Biochemist: The target is phosphoenolpyruvate protein kinase from Pseudomonadota, possibly just one domain of it.

Target sequence: MTRSGTWQLHRRSIKIALLVGTLLAAINYGDKILTGSMLATDWIKLILTYFVPYAVATYSAWSTLKTK

Starting minibinder: SELAAMKADIEANEVSRASRFLEVPATEPEVSPPTLRAQLTQINRDQKDHLKEQRVRIKRVLRGAPKLARLIVKLFNAAIDLLDEEIEDLQN

Computed backbone of the complex, before any changes:
């Protein structure tokens, strides 16, 4: 039964996305968020800061399940 | 300033990583599983190296705020450890 292992890999993917995204977003956009000077392109970049690490981690976890 | 340099490098790394990740789906899925895992491994390793560099830089930037610096470094260490685990799984 691999359900426990799949859940752990999924949780790791979420942790990576949140942790990496939050760290990079705080450095890049923290001041703009606090001062309210975020542009529309900054919001798009913020979303990408979280989405890309999540997608990479999910594909990585999925690939390890598919191949062995 | 060093903070400005960090912001520029983070944006460049984000663009580079997104670009490389989009290239992975452009190849045939499951044509070569070891090639897919090799590409993902390299993306994860590059991100880990990037975080290690930013960890050093943020320590310098936050020299005047040691409590905040310790918290941020702890979070960087946790992120690096998670990436190491992912890289290990990709190589198995």
């Amino acid at each position: 039964m691999t359900r426990s292992g799949t859940w752990q890999l999924h949780r790791r993917s979420i942790k990576i996305a949140l942790l990496v995204g939050t760290l990079l977003a705080a450095i890049n956009y923290g001041d703009k968020i606090l001062t309210g000077s975020m542009l529309a392109t900054d919001w798009i970049k913020l979303i990408l800061t979280y989405f890309v690490p999540y997608a990479v981690a999910t594909y990585s976890a999925w690939s390890t399940l598919k191949t062995k | 300033s060093e903070l400005a340099a960090m912001k520029a490098d983070i944006e460049a790394n984000e663009v580079s990583r997104a670009s490389r990740f989009l290239e992975v789906p452009a190849t045939e899925p499951e044509v070569s599983p070891p090639t897919l895992r090799a590409q993902l491994t390299q993306i994860n390793r590059d991100q880990k190296d990037h975080l290690k560099e930013q960890r050093v830089r943020i320590k310098r930037v936050l020299r005047g705020a040691p409590k905040l610096a310790r918290l941020i470094v702890k979070l960087f260490n946790a992120a690096i450890d998670l990436l190491d685990e992912e890289i290990e799984d990709l190589q198995n």

All structures and binding effects here are computed predictions, not measurements.

Is the binder mutant F21L/E30S expected to keep, gain or lose binding?

Structural biologist: Likely to keep it, so the parent sequence stays. In the binder's first helix, leucine 21 covers target A55, V56 and Y59 as phenylalanine does, suggesting that the ring is dispensable. Position 30 has no stable contact either way, and binder E14 slips off target L48.

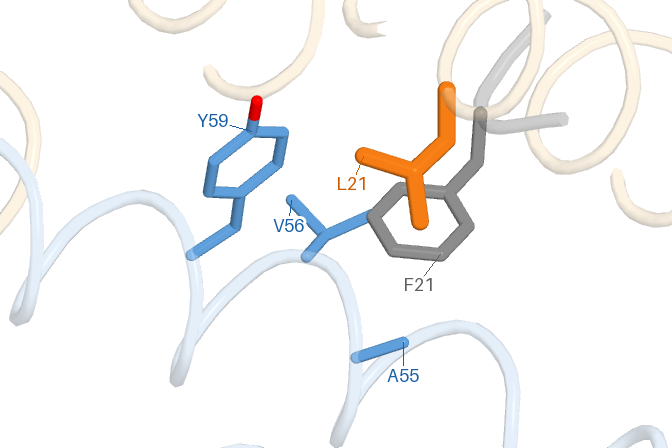
F21L beside target A55, V56 and Y59, with the old side chain gray, the new one orange and target residues blue. Dashes in these pictures mark polar contacts in a single prediction; a bond that most other predictions lack is treated as absent in the text.

Biochemist: Is L40Q/N44F worth pursuing?

Structural biologist: No, predicted binding is far worse. In the parent's second helix, L40 rests on target Y59 and N44 hydrogen-bonds to target S60. The mutant cannot be placed reliably. Making a greasy contact polar and a polar contact bulky could both hurt.

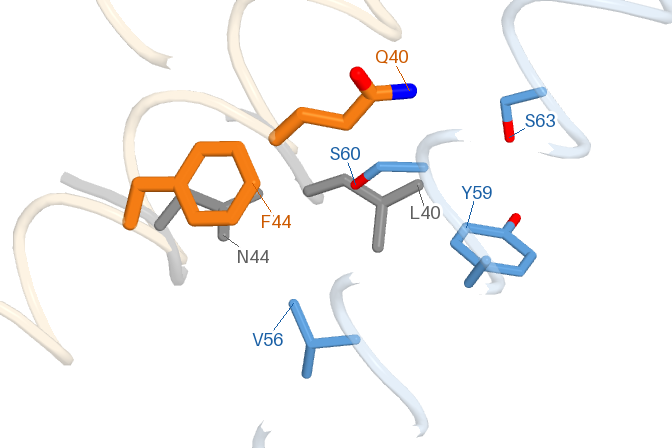
L40Q/N44F near target V56, Y59, S60 and S63.

Biochemist: How would you tag E85R/E86P: better, worse or tie?

Structural biologist: Worse, by a large predicted margin, with no dependable pose. Both glutamates, in the binder's third helix, meet target R12. E86 forms a salt bridge with it, touches target I16 and S60, and hydrogen-bonds to the A61 backbone. Arginine may repel R12, while proline may disrupt the helix.

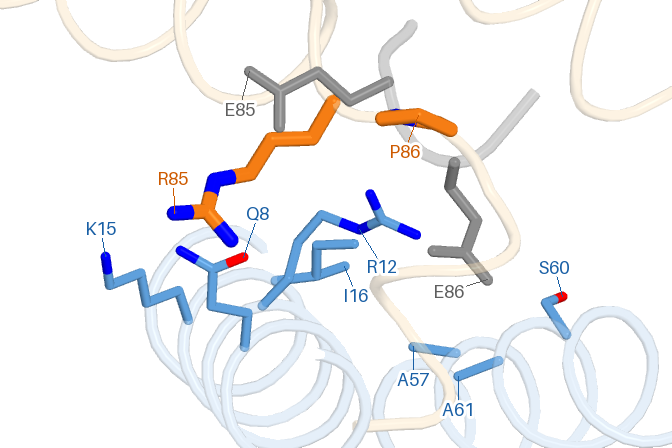
E85R/E86P laid onto the parent's pose, near target R12, I16, S60 and A61.

Biochemist: Suppose I introduce E14N/L90P. What happens to binding?

Structural biologist: Predicted binding decreases. The shorter asparagine 14 keeps a hydrogen bond to target T49 but loses that residue's backbone and neighbouring L48. Proline 90 gives up leucine's contacts with target S60 and T64, and binder N44 loses its bond to S60. Either swap could be responsible.

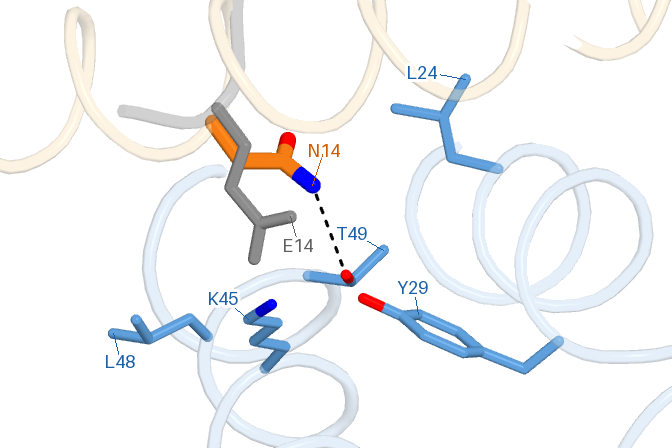
E14N beside target K45, L48 and T49.

Biochemist: Should I prioritize K7V/F21A?

Structural biologist: No, expected binding falls sharply, and the binder's placement becomes uncertain. Binder K7, in the first helix, lies against target N28 and pairs with D31, a salt bridge valine cannot make. Alanine 21 may also be too small for the patch that phenylalanine and leucine both cover.

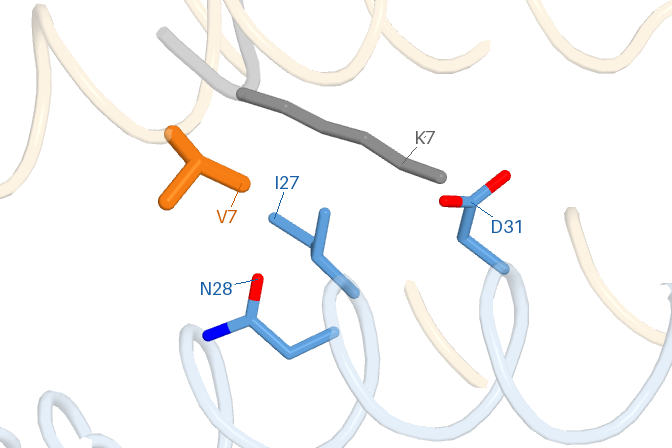
K7V beside target I27, N28 and D31.

Biochemist: Would R37T/F76V keep, gain or lose binding?

Structural biologist: Likely to lose a great deal. In the parent, second-helix R37 hydrogen-bonds to target T67, and third-helix F76 sits on target L23 and I27. Both replacements are shorter and less suited to helices, but without a trustworthy pose that explanation is an inference.

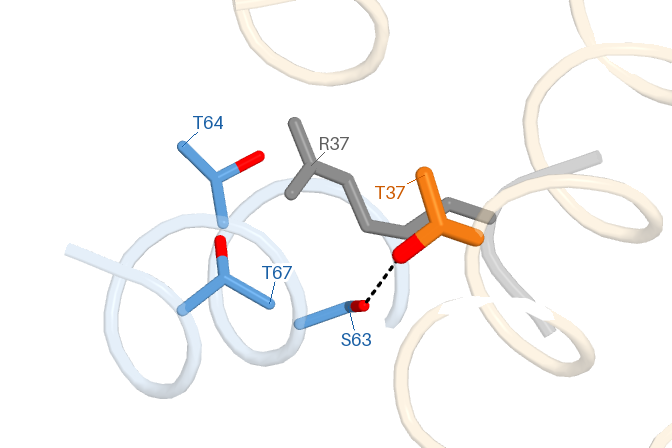
R37T near target S63, T64 and T67.

Biochemist: Is I72E/F76Y worth following up?

Structural biologist: No, it is predicted to bind far worse, with no reliable arrangement. Binder I72 only grazes target L23, which F76 also contacts. The swaps bring a charge and a hydroxyl to a hydrophobic patch, where shedding their water would probably be costly.

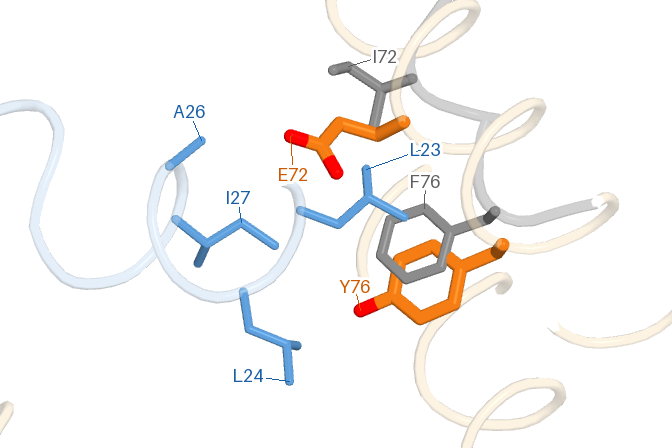
I72E/F76Y laid onto the parent's pose, near target L23, L24, A26 and I27.

Biochemist: Better, worse or tie for L40E/D89A?

Structural biologist: Far worse in the prediction, and its position is unresolved. Glutamate puts a charge where binder L40 meets target Y59, while alanine removes the salt bridge from third-helix D89 to target R12. The two costs cannot be separated.

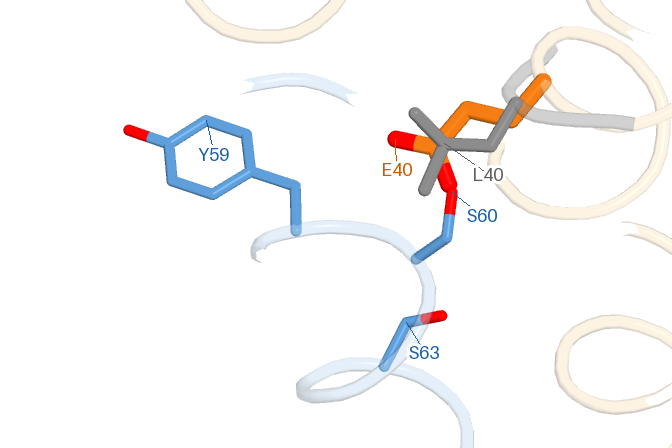
L40E laid onto the parent's pose, beside target Y59, S60 and S63.

Biochemist: What happens to binding with I72V/L82I?

Structural biologist: Computed binding drops steeply, and no convincing pose emerges. In the binder's third helix, L82 nestles against target R12, K15 and I16, while I72 brushes L23. Branching nearer the backbone at 82 might spoil the fit, but the contacts don't explain so large a loss from such mild swaps.

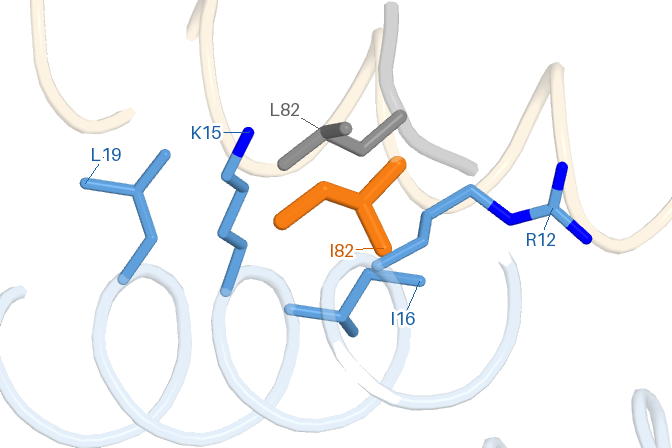
L82I laid onto the parent's pose, among target R12, K15, I16 and L19.

Biochemist: Does I43S/L82F deserve priority?

Structural biologist: No, predicted binding falls a long way, leaving the new contacts unknown. Binder I43, in the second helix, leans on target V56, and serine would offer little hydrophobic surface there. Phenylalanine may also crowd the space L82 occupies beside target I16.

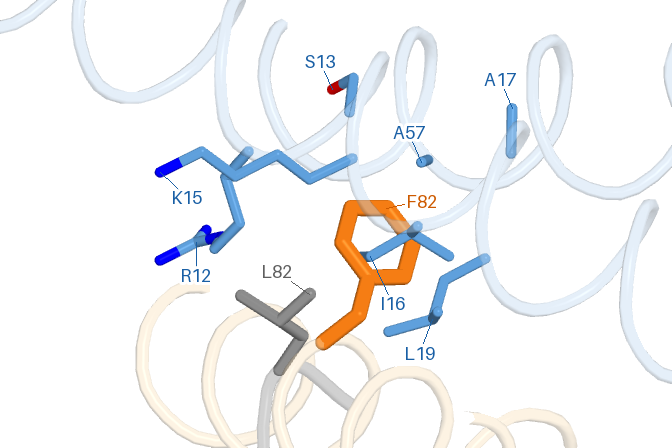
L82F laid onto the parent's pose, near target R12, K15, I16 and L19.

Biochemist: Should I expect A79M/E86R to keep, gain or lose binding?

Structural biologist: Likely to lose heavily, with no credible pose. Binder A79, in the third helix, sits against target L19, where methionine may be too long. Arginine 86 replaces the acidic partner of target R12 with a like charge, which could repel it.

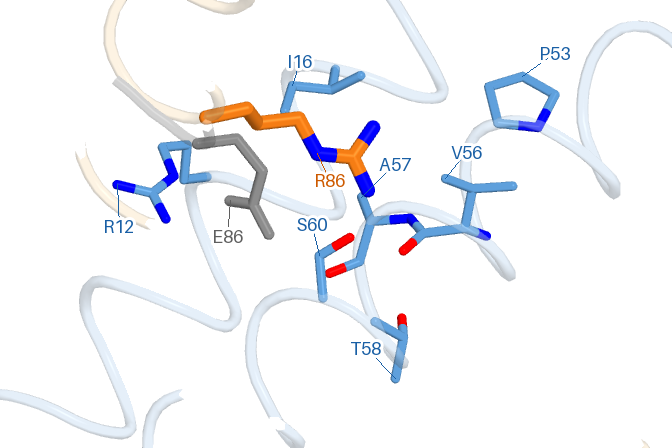
E86R laid onto the parent's pose, near target R12, I16, A57 and S60.

Biochemist: Is there a case for pursuing K7L/L40T?

Structural biologist: No, modelled binding is far worse and the placement unreliable. Leucine 7 cannot form lysine's salt bridge to target D31, and threonine 40 would probably cover target Y59 less well than leucine. Neither swap appears alone, so neither can take the blame.

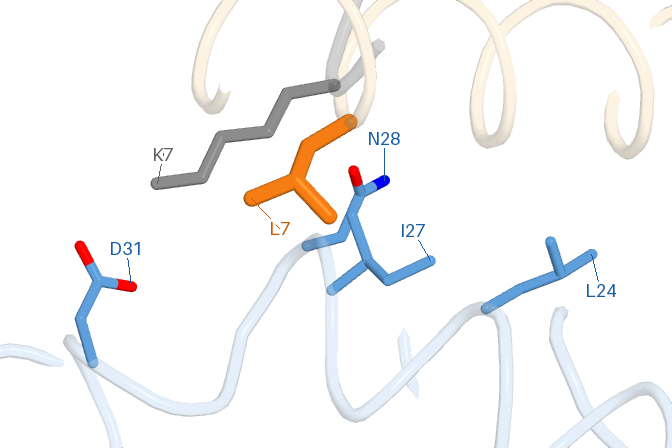
K7L laid onto the parent's pose, beside target I27, N28 and D31.

Biochemist: Which tag fits P33S/R37N: better, worse or tie?

Structural biologist: A predicted tie, so the starting design remains the parent sequence. Neither residue at binder position 33 holds a steady contact. Asparagine 37 hydrogen-bonds to target S63 in place of arginine's bond to T67, plausibly an even trade, although binder L75 loses touch with target L19.

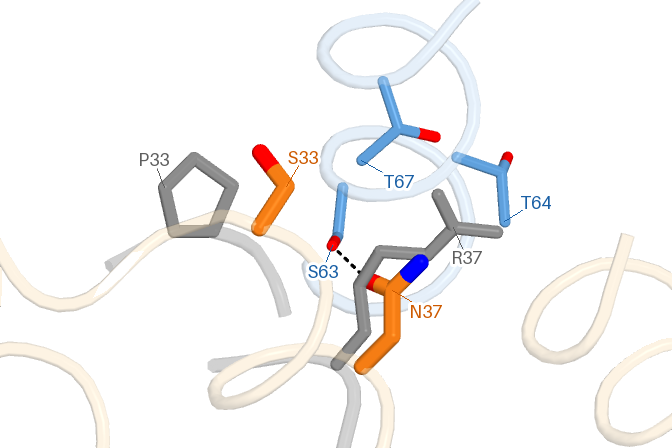
P33S/R37N near target S63, T64 and T67.

Biochemist: If I introduce A79G/E86D, how does binding respond?

Structural biologist: It is expected to decrease, and the pose is uncertain. Glycine 79 removes the methyl group facing target L19 and tends to loosen helices. Aspartate 86 keeps the charge but may be too short for glutamate's contacts around target R12, I16 and S60.

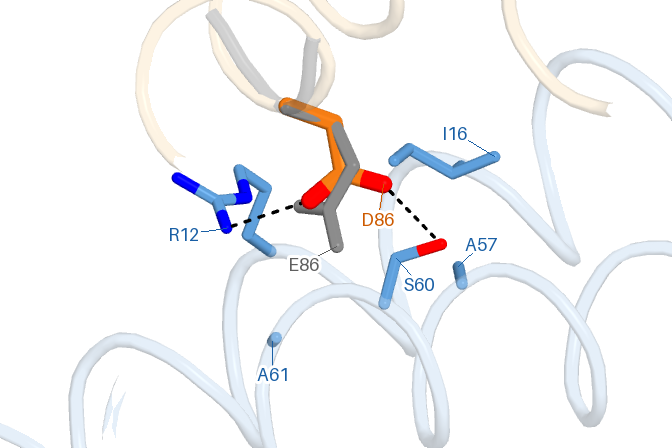
E86D among target R12, I16, A57, S60 and A61.

Biochemist: Should I prioritize I10N/E14L when choosing binders to make?

Structural biologist: Yes, predicted binding rises, and this becomes the parent sequence. In the first helix, asparagine 10 gives up isoleucine's contacts with target L24 and I27 but adds a hydrogen bond to N28. Leucine 14 loses glutamate's hydrogen bonds to target T49, keeps contact with L48 and T49, and reaches V52. That largely hydrophobic patch may suit leucine better than glutamate or asparagine, though neither swap is isolated. Binder F76 also loses contact with target I27.

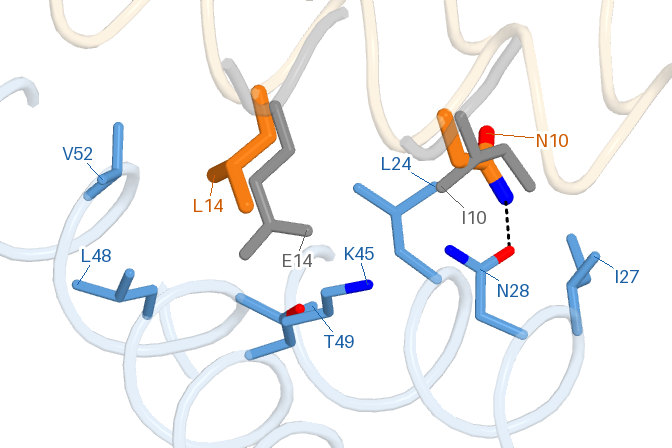
I10N/E14L beside target L24, I27, N28, L48, T49 and V52.

Biochemist: On that parent, is F21L/E86Q likely to keep, gain or lose binding?

Structural biologist: Likely to gain, and both swaps carry forward. Leucine 21 again retains target A55, V56 and Y59. Glutamine 86 loses the salt bridge to target R12 and the bond to the A61 backbone, lying instead against I16 and A57 while keeping S60. A neutral side chain of glutamate's length may be easier to bury there. The earlier tie involving F21L points toward E86Q, but that mutant has a different parent and second swap.

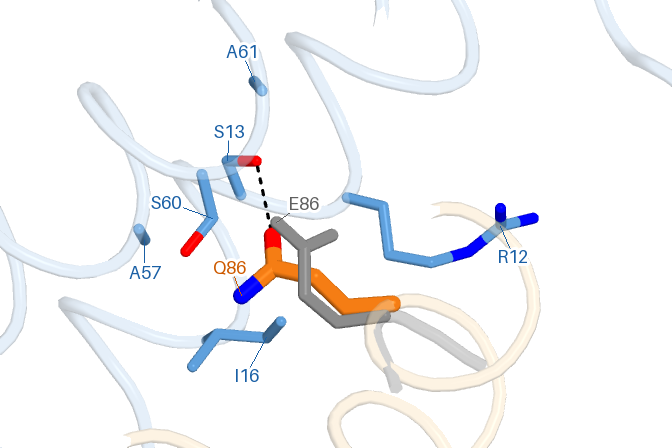
E86Q among target R12, I16, A57, S60 and A61.

Biochemist: Is E11D/P25V worth pursuing for binding?

Structural biologist: Yes, it is predicted to bind far better, and becomes the parent sequence. Aspartate 11 exchanges glutamate's salt bridge with target K45 for a hydrogen bond to N28. Valine 25 settles against target Y59, which proline only skims, and binder E28 gains a salt bridge to target K66. Removing proline may let that end of the first helix sit better, but either swap could drive the gain.

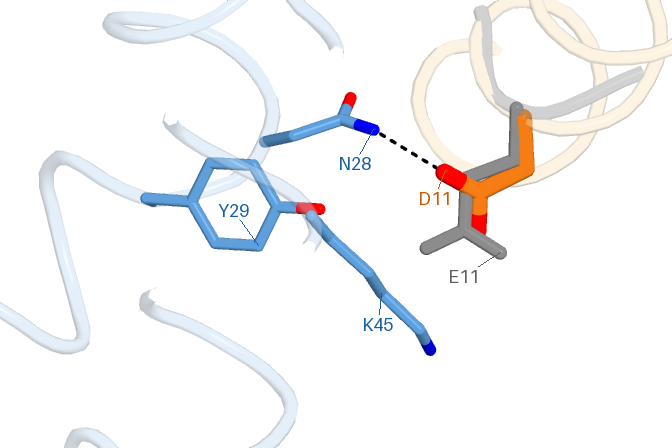
E11D beside target N28, Y29 and K45.

Biochemist: Would you tag L40M/L83I better, worse or tie?

Structural biologist: A tie in predicted binding, so neither swap is kept. Methionine 40 preserves the contact with target Y59 and adds S60, while third-helix position 83 touches target I16 as either leucine or isoleucine. Both sites seem to tolerate a similar hydrophobic side chain.

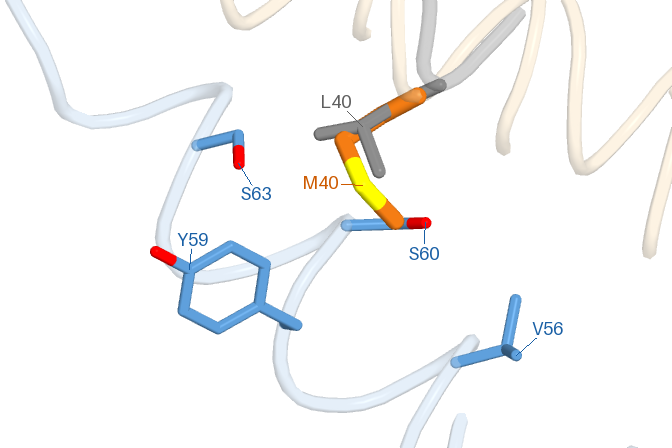
L40M near target V56, Y59, S60 and S63.

Biochemist: What would introducing Q86Y/L90I do to binding?

Structural biologist: Predicted binding decreases, so the parent stays. Tyrosine 86 keeps glutamine's contacts and adds hydrogen bonds to target S13 and the backbones of A57 and A61. However, isoleucine 90 scarcely reaches leucine's partners, target S60 and T64. Elsewhere, binder E28 and L40 gain contacts, while binder L82 loses target R12 and K15, and binder L36 loses target S63. The large ring may displace its neighbours, or isoleucine may simply fit poorly.

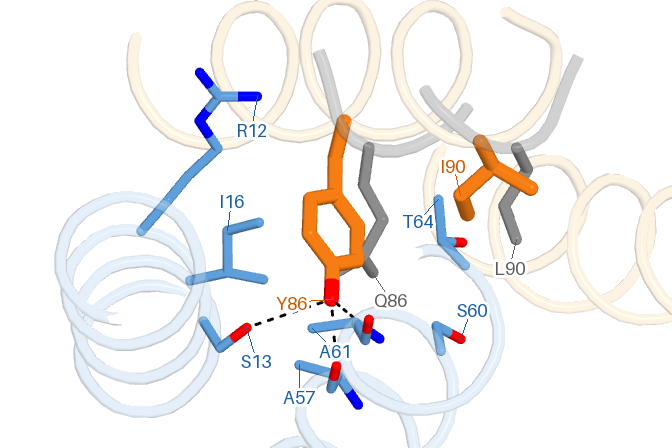
Q86Y/L90I among target S13, I16, A57, S60, A61 and T64.

Biochemist: Which design comes out best overall?

Structural biologist: The one carrying I10N/E11D/E14L/F21L/P25V/E86Q. It is predicted to bind far better than the starting design, with a confidently modelled interface.

Its sequence: SELAAMKADNDANLVSRASRLLEVVATEPEVSPPTLRAQLTQINRDQKDHLKEQRVRIKRVLRGAPKLARLIVKLFNAAIDLLDEQIEDLQN

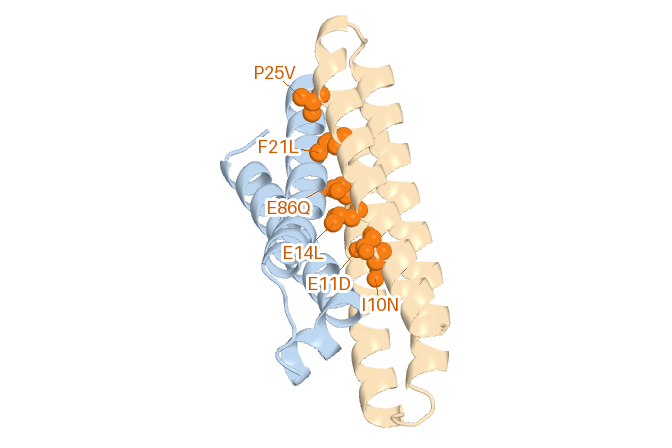
The whole final complex, with the target pale blue, the binder pale orange and side chains that differ from the start as orange spheres.

Biochemist: What does this target want from a binder?

Structural biologist: The predictions favor hydrophobic side chains along the target's helices. Binder L14 covers target L48 and V52, while binder L21, V25, L40 and I43 gather around target V56 and Y59. Phenylalanine also appears acceptable at 21, and methionine at 40. On the third helix, binder L75, F76, A79, L82 and L83 follow target I16, L19 and L23, and binder L90 meets target S60 and T64.

Around that core, they favor matched polar groups: binder N10 and D11 for target N28, binder N44 for target S60, and a hydrogen-bonding residue at 37. Binder K7, E28 and D89 pair with target D31, K66 and R12, respectively. At 86, the favored design has neutral glutamine, even at the cost of a salt bridge.

They disfavor mutants that put polar groups on the hydrophobic contacts at 40, 43 or 76, reshape 79 or 82, remove the charge at 7 or 89, or bring proline into the third helix or arginine opposite target R12. Because the swaps come in pairs, each single-position preference remains an inference.